The target is a bacterial phage tail assembly protein: MKLQIVKKESVVWPVTVNVPADGGGTEQHKFFARFKRLSEEEFDSVSKGGQNLLLKKVVMEVGDTEKDMEVVSAADHKELLADTNYRVGLYNAYLRMDAGVEEKN

The starting antibody Fv, with its heavy (H:) and light (L:) chains each numbered sequentially: VH: EVQLQQSGAELARPGASVKLSCKASGYTSTSYSTQWVKQRPGQGLEWIGAIFQFLKTTRYIQNFKGKATLTADKSSSTAYMQLSSLASEDSAVYYCARYYYFGDTSGLKYWGQGTSVTVSS VL: DIVMTQSPASLSMAIGEKVTIRCITSTDIEDYVNWYQQKPGEPPKLLISEVDTLHPGVPSRFSSSGYGTDFVFTIENMLSEDVADYYCLQTETYPLTFGGGTKLEIK

Predicted complex (target, then binder):
């Protein structure tokens, strides 16, 4: 679904990635992503293609702080999402953003 | 609208180094995702490299490893490419380009005007 | 590195004719192909991203198709302002790689 001229709302949202560490624990990598917000129709259409397709569509920028965001190119998406922990962390963060006012899910 | 302003033409001797700059304006993000492209006179486009600051990775096509060094200064929204050990084959126009992502459109959309580098033989 | 084999290297067309340019890739790159136009003395201009997404202001006579390893760029009804060099670019993985280019001229 592509509209002729469409400006989509985006949101800068916190992301936590849990990385396995020696001894069975995890280390947390915390950062921010700018997520493109999708309509219900867009979300349903894109998410049928799986987590990678959704994240390639909605992860616009990433950064260590809300102010220092960096645009994620298509090739950078591939590198970023190749790590399962980053893919899962970003996906979960997007879902929490999409349900943003529901608190502590 | 994003605009990329590149530094002026360079005339250099073989073996010297030059540092090209690419300043972005009109962008609301402080992040900087700049890629560089070479074009020799009458020839096609050759991708040089890119920085992804978030992962602290710099990527170069093989021919430019050791030749080009990419850096960025986020506070001034300026990207740099240093070319070292200049030779006649380095004489070209060098473009900076910035990745665009909005709606369904993505790609290297914003381009600087190019910087001509001439290495005297 | 992914090799982009672009053909033809040059092409002479009369106004109103259909222009066809192809890019063949050395490996499957899904739909990560962008098409650029470059006029003399100017930087490249992005026309089409990810095969079928026309950028704003690009006329509808430009189109592209393909998936995987075989991609086609088309100009319906060539106009004199379409005289330029054209490039495909794969954006699937680093290093990014351009096709060799196609010089389009008026016959």
């Amino acid at each position: 679904m592509k509209l002729q001229i469409v400006k989509k709302e985006s949101v800068v949202w916190p992301v936590t990635v849990n990385v396995p560490a020696d001894g069975g624990g995890t280390e947390q990598h915390k950062f921010f992503a700018r997520f493109k917000r999708l309509s219900e129709e867009e979300f349903d259409s894109v998410s049928k293609g799986g987590q990678n397709l959704l994240l390639k569509k909605v992860v616009m920028e990433v950064g260590d702080t809300e102010k220092d965001m960096e645009v994620v190119s298509a090739a950078d998406h591939k590198e970023l999402l190749a790590d399962t922990n980053y893919r899962v962390g970003l996906y979960n963060a997007y879902l929490r953003m999409d349900a943003g006012v529901e608190e502590k899910n | 609208e994003v605009q990329l302003q590149q530094s002026g033409a360079e005339l250099a001797r073989p073996g010297a180094s030059v540092k090209l700059s690419c300043k972005a304006s009109g962008y609301t993000s402080t992040s900087y995702s700049t890629q560089w492209v070479k074009q020799r006179p009458g020839q096609g486009l050759e991708w040089i490299g890119a920085i992804f600051q978030f992962l602290k990775t710099t990527r170069y096509i093989q021919n430019f490893k050791g030749k080009a060094t990419l850096t960025a200064d986020k506070s001034s929204s300026t990207a740099y490419m240093q070319l070292s050990s200049l030779a006649s084959e380095d004489s070209a126009v060098y473009y900076c380009a910035r990745y665009y992502y909005f709606g369904d459109t993505s790609g290297l959309k914003y381009w600087g005007q190019g910087t001509s580098v001439t290495v005297s033989s | 590195d992914i090799v982009m084999t672009q053909s033809p290297a040059s092409l002479s067309m009369a106004i109103g004719e259909k222009v066809t340019i192809r890019c063949i890739t050395s490996t499957d790159i899904e739909d990560y192909v962008n098409w650029y136009q470059q006029k003399p003395g100017e930087p490249p201009k992005l026309l089409i991203s990810e095969v079928d997404t026309l950028h704003p202001g690009v006329p509808s006579r430009f189109s592209s198709s393909g998936y995987g390893t075989d991609f086609v760029f088309t100009i319906e009804n060539m106009l004199s302002e379409d005289v330029a060099d054209y490039y495909c670019l794969q954006t699937e993985t680093y290093p990014l790689t351009f096709g060799g280019g196609t010089k389009l001229e008026i016959k």

All structures and binding changes here are a model's predictions, not measurements.

## H:Ser31 and H:Leu55

Does changing H:serine 31 to alanine and H:leucine 55 to phenylalanine improve binding? No, predicted binding is worse. H:Ala31 loses a backbone hydrogen bond with target Met69 and most contact with Glu70. H:Phe55 meets target Leu80 as leucine does, while H:Phe52 leaves target Val72. Neither mutation can be blamed alone, and the starting design stays.

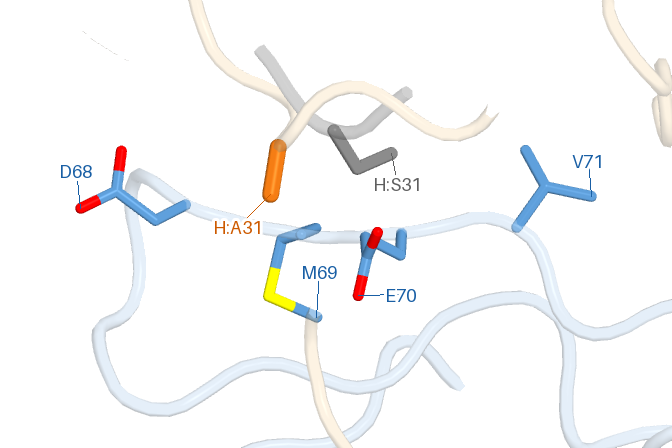
H:serine 31 to alanine, old side chain gray and new orange, with target Asp68, Met69, Glu70 and Val71 in blue. Dashes in these pictures mark polar contacts in a single prediction; a bond that most other predictions lack is treated as absent in the text.

## H:Tyr27

Is binding gained or reduced with H:tyrosine 27 to asparagine? Neither; the prediction is about the same. Neither residue holds steady contact with the target, which probably explains the tolerance. The mutant is set aside.

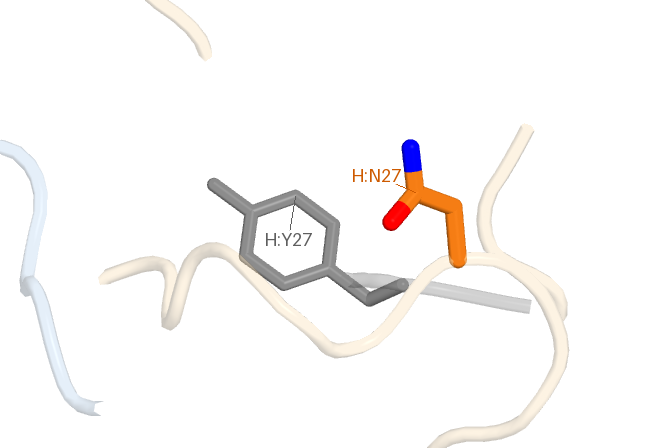
H:tyrosine 27 to asparagine, with the old binder laid onto the new pose and no target residue close enough to draw.

## H:Phe52 and H:Phe102

Is H:phenylalanine 52 to leucine, with H:phenylalanine 102 to tyrosine, favourable or unfavourable? Unfavourable, the model predicts. The H:Phe52 ring rests against target Val62, Glu70, Val72 and Asp76, whereas leucine only grazes Asp76 and Glu79. Position H:102 has no steady contact either way, so the lost ring is the likelier cause, though it is not tested alone. Both mutations are dropped.

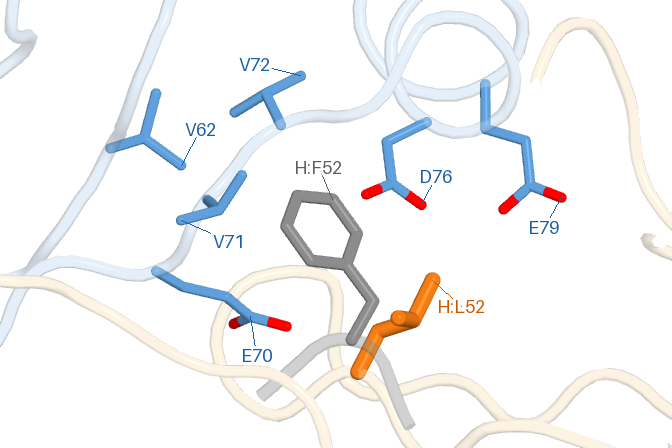
H:phenylalanine 52 to leucine, near target Val62, Glu70, Val72, Asp76 and Glu79.

## H:Tyr101

In which direction does H:tyrosine 101 to arginine push binding? Upward, in the prediction. Tyrosine lies against target Met60 and hydrogen-bonds to the Lys57 backbone. Arginine keeps both contacts and adds hydrogen bonds to target His77 and the backbones of Lys56, Val59 and Val72. Its long side chain, tipped with hydrogen-bond donors, seems well suited to backbone carbonyls. This becomes the best design so far.

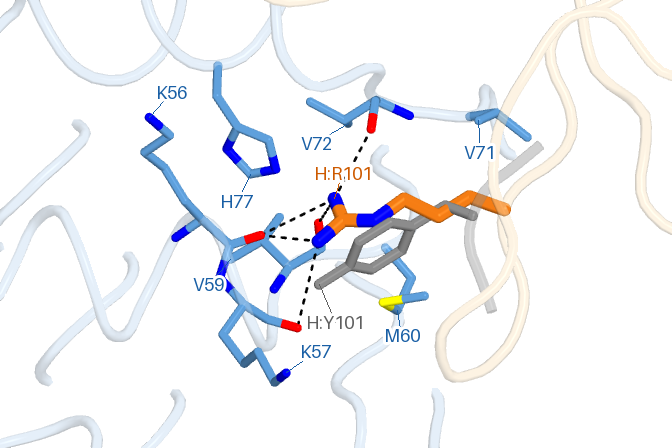
H:tyrosine 101 to arginine, with target Lys56, Lys57, Val59, Met60, Val72 and His77.

## L:Glu92

True or false: with L:glutamate 92 to aspartate, the antibody binds less well than the best design so far? False; it is predicted to bind about as well. The shorter acid keeps the salt bridge to target Lys78, suggesting that charge matters more than length here. Glutamate stays for now.

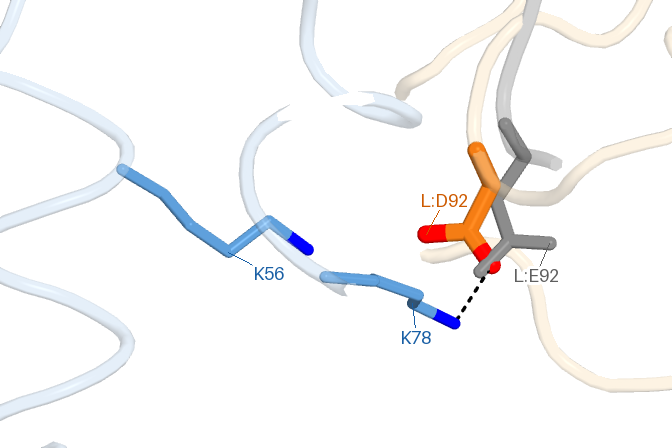
L:glutamate 92 to aspartate, beside target Lys56 and Lys78.

## H:Ser33

Could H:serine 33 to threonine cost the antibody some grip? No, the modelled grip stays much as before. Serine only brushes target Glu70, Val71 and Asp76, while threonine hydrogen-bonds to Glu70. A new hydrogen bond need not bring a net gain, and serine is retained.

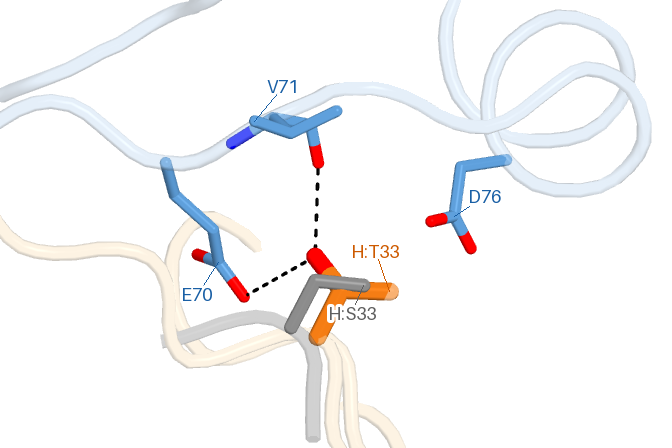
H:serine 33 to threonine, with target Glu70, Val71 and Asp76.

## H:Tyr32 and L:Glu92

Do H:tyrosine 32 to arginine and L:glutamate 92 to phenylalanine make the antibody bind better? No, it is predicted to bind worse. H:Arg32 gives up tyrosine's close contact with target Glu70, and uncharged L:Phe92 cannot form the salt bridge to target Lys78. H:Arg101 also loses hydrogen bonds to target Val59 and His77. Any of these losses could contribute, and the mutant is dropped.

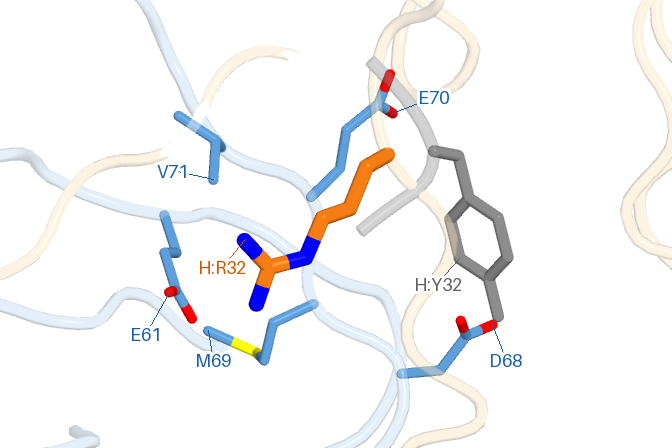
H:tyrosine 32 to arginine, near target Glu61, Met69 and Glu70.

## H:Ser31 and L:Thr91

Is binding gained or reduced with H:serine 31 to alanine and L:threonine 91 to aspartate? Gained, by prediction. In the best design so far, both positions only skim the target. Now H:Ala31 contacts target Glu70 and forms backbone hydrogen bonds with Met69 and Val71, while L:Asp91 pairs its backbone with that of target Ala75.

The gain may therefore come from how the loops sit. The same alanine appears in the first mutant without these bonds, so it cannot take the credit alone. Both mutations are carried forward.

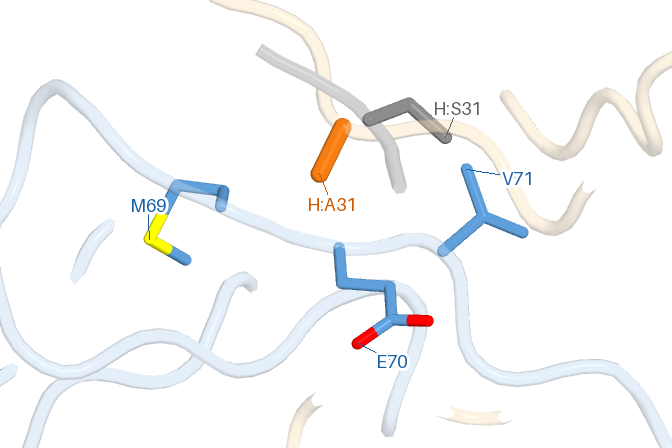
H:serine 31 to alanine, alongside target Met69, Glu70 and Val71.

## H:Ser29 and L:Tyr32

Are H:serine 29 to lysine and L:tyrosine 32 to arginine favourable or unfavourable? Neither; together they look neutral in the model. H:Lys29 loses serine's contact with target Lys67, and L:Arg32 keeps target Ala74 but leaves Lys56. Gains elsewhere, including a salt bridge from H:Asp104 to target Lys57, may compensate. Neither mutation is kept.

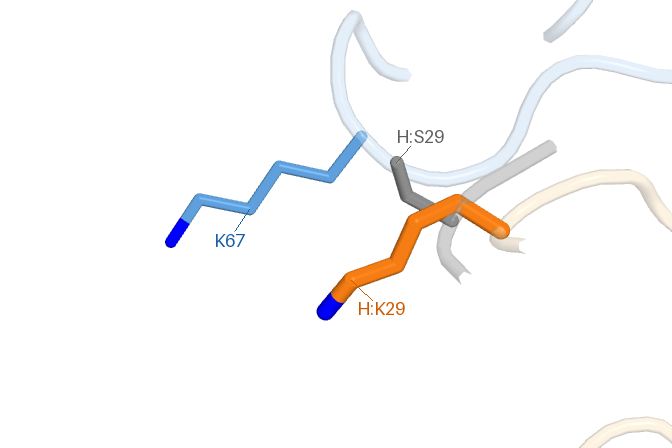
H:serine 29 to lysine, near target Lys67.

## L:Asp91 and L:Glu92

Which way do L:aspartate 91 to tyrosine and L:glutamate 92 to leucine push binding? Downward, as computed. L:Tyr91 loses the backbone bond with target Ala75, and L:Leu92 forfeits salt bridges to target Lys56 and Lys78. This fits a preference for acid beside those lysines, although the mutations are not separated. Both acids stay.

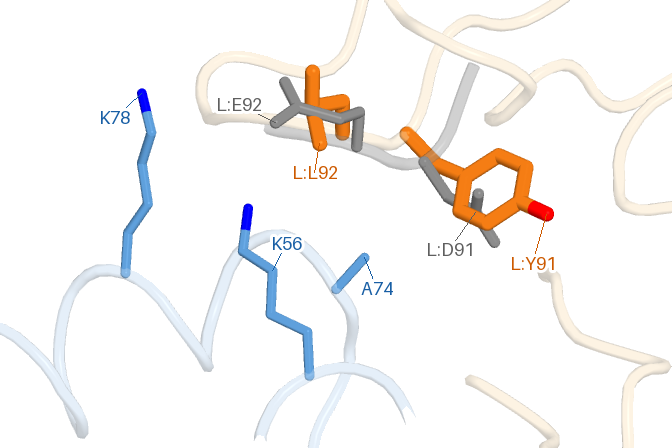
L:glutamate 92 to leucine and L:aspartate 91 to tyrosine, with target Lys56, Ala74 and Lys78.

## H:Phe54 and L:Glu92

True or false: H:phenylalanine 54 to leucine, with L:glutamate 92 to aspartate, weakens binding? False; predicted binding improves. H:Leu54 keeps target Phe31, Val62 and Gly63 and gains His29, while giving up Leu80 and a backbone bond to Glu70. Neighbouring H:Leu55 now reaches target Tyr86. L:Asp92 holds target Lys78 but releases Lys56.

Since the aspartate alone looks neutral in an earlier design, a better fit for leucine in this largely hydrophobic patch is the likelier explanation. Both mutations join the best design so far.

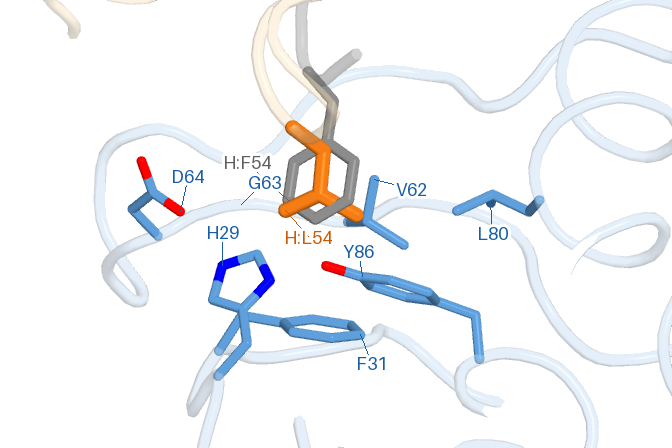
H:phenylalanine 54 to leucine, among target His29, Phe31, Val62, Gly63, Leu80 and Tyr86.

## H:Leu55 and H:Tyr99

Could H:leucine 55 to lysine and H:tyrosine 99 to leucine cost some grip? Yes, the predicted grip loosens. H:Lys55 keeps target Tyr86 but loses Glu79 and Leu80, perhaps because a charge suits this spot poorly. H:Leu99 still meets target Val71 and Ser73, as tyrosine does, but that does not show it is harmless. The mutant is dropped.

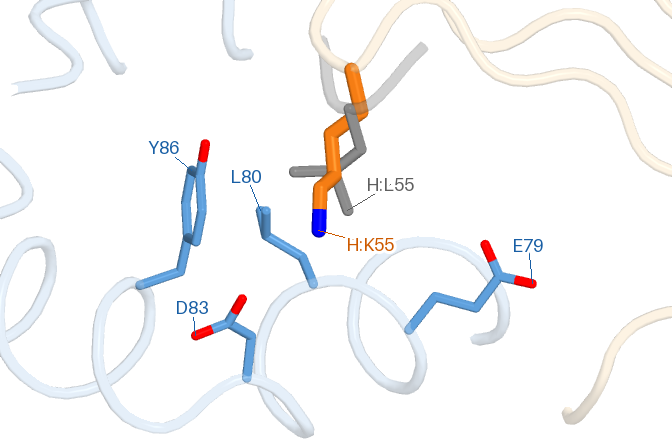
H:leucine 55 to lysine, with target Glu79, Leu80, Asp83 and Tyr86.

## H:Tyr99

Does H:tyrosine 99 to phenylalanine improve binding? No, computed binding is worse. Both rings lie against target Val71 and Ser73, so the contacts do not explain the result. The hydroxyl appears to matter nonetheless, and tyrosine stays.

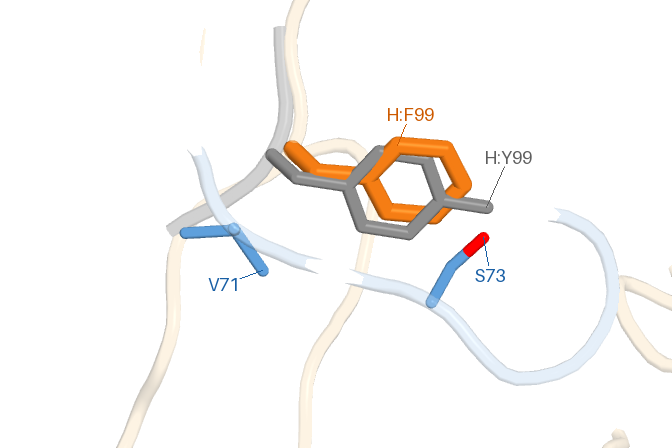
H:tyrosine 99 to phenylalanine, beside target Val71 and Ser73.

## H:Ser33

Is binding gained or reduced with H:serine 33 to isoleucine? Reduced, the model predicts. In the best design so far, serine hydrogen-bonds to target Glu70 through both backbone and side chain. Isoleucine merely presses against Glu70 and Asp76, and H:Lys74 loses its salt bridge to target Asp68. With threonine tolerated earlier, these acids seem to prefer a small hydroxyl-bearing neighbour. Serine is kept.

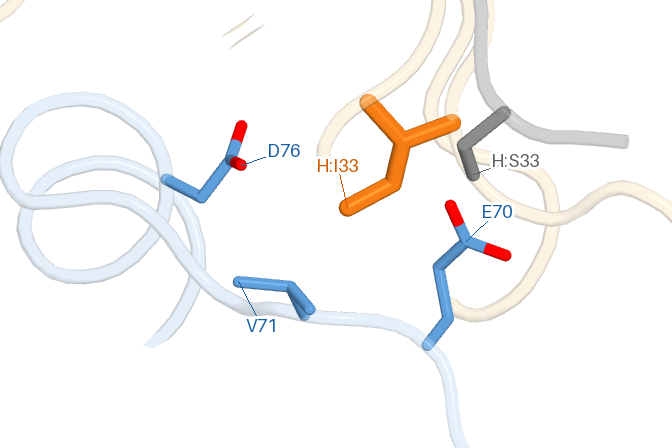
H:serine 33 to isoleucine, with target Glu70, Val71 and Asp76.

## H:Leu55 and H:Tyr99

Is H:leucine 55 to isoleucine, with H:tyrosine 99 to asparagine, favourable or unfavourable? Strongly unfavourable, by prediction. H:Ile55 preserves the contacts with target Glu79, Leu80 and Tyr86, but the small H:Asn99 loses target Val71 and scarcely reaches Ser73. The H:Lys74 salt bridge also goes. The missing tyrosine is the more plausible cause, though isoleucine may contribute. Neither mutation is kept.

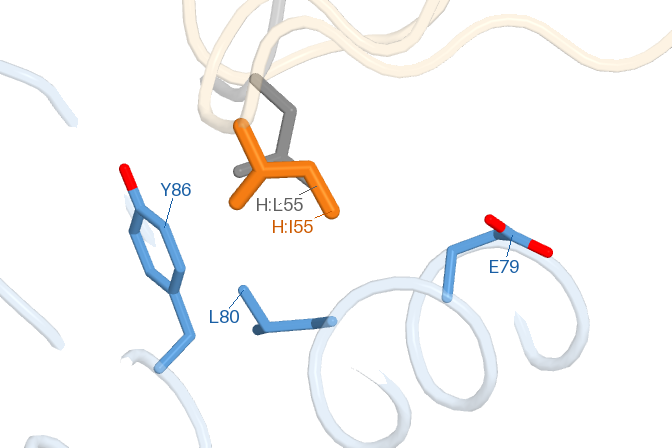
H:leucine 55 to isoleucine, near target Glu79, Leu80 and Tyr86.

## H:Arg101

In which direction does H:arginine 101 to phenylalanine push binding? Steeply downward, in the model. By this stage arginine lies along target Met60, Glu61 and Val71 and forms a salt bridge with Glu61, despite the like charge of target Arg34 nearby. Phenylalanine retains only Met60, and L:Glu30 loses its salt bridge to target Lys56. As with tyrosine, a ring seems unable to replace arginine's polar reach, so arginine stays.

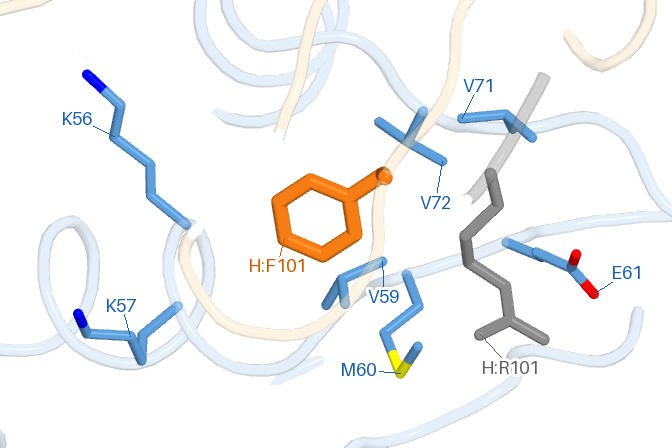
H:arginine 101 to phenylalanine, with target Lys56, Met60, Glu61 and Val71.

## What the target wants

The best design overall combines H:Ala31, H:Leu54, H:Arg101, L:Asp91 and L:Asp92, and is predicted to bind far better than the start, with a confidently modelled interface: VH: EVQLQQSGAELARPGASVKLSCKASGYTSTAYSTQWVKQRPGQGLEWIGAIFQLLKTTRYIQNFKGKATLTADKSSSTAYMQLSSLASEDSAVYYCARYYRFGDTSGLKYWGQGTSVTVSS VL: DIVMTQSPASLSMAIGEKVTIRCITSTDIEDYVNWYQQKPGEPPKLLISEVDTLHPGVPSRFSSSGYGTDFVFTIENMLSEDVADYYCLQDDTYPLTFGGGTKLEIK

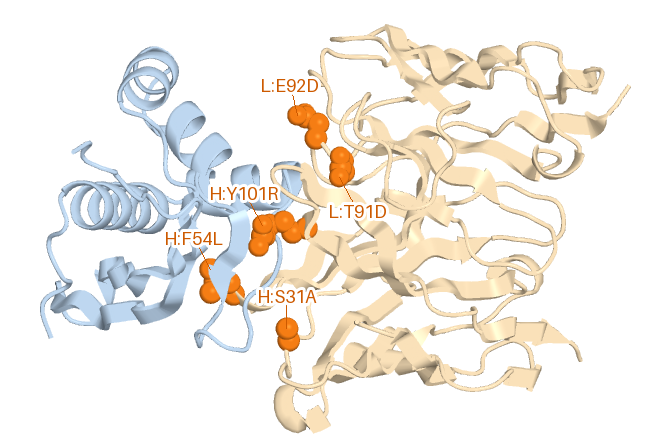
The final complex, target pale blue and binder pale orange, with side chains that differ from the start as orange spheres.

The predictions favour arginine at H:101, beside target Met60 and Glu61, the only gain traced to a single mutation. They favour tyrosine at H:99, hydroxyl included, against target Val71 and Ser73. Over target Phe31, Val62, Leu80 and Tyr86 they favour a hydrophobic loop of H:Phe52, H:Leu54 and H:Leu55, though that evidence comes from paired mutations.

Around this core, they favour serine or threonine at H:33 for target Glu70, and either acid at L:92 for target Lys78. H:Ala31 and L:Asp91 help as a pair. Salt bridges from H:Arg59, H:Lys74, H:Asp104 and L:Glu30 complete the modelled interface but are untested by mutation.

The predictions argue against an aromatic ring at H:101, replacing the tyrosine at H:99 or putting a bulky hydrophobe at H:33. Less directly, they also warn against shrinking H:52, placing a positive charge at H:55 or removing the acid at L:92.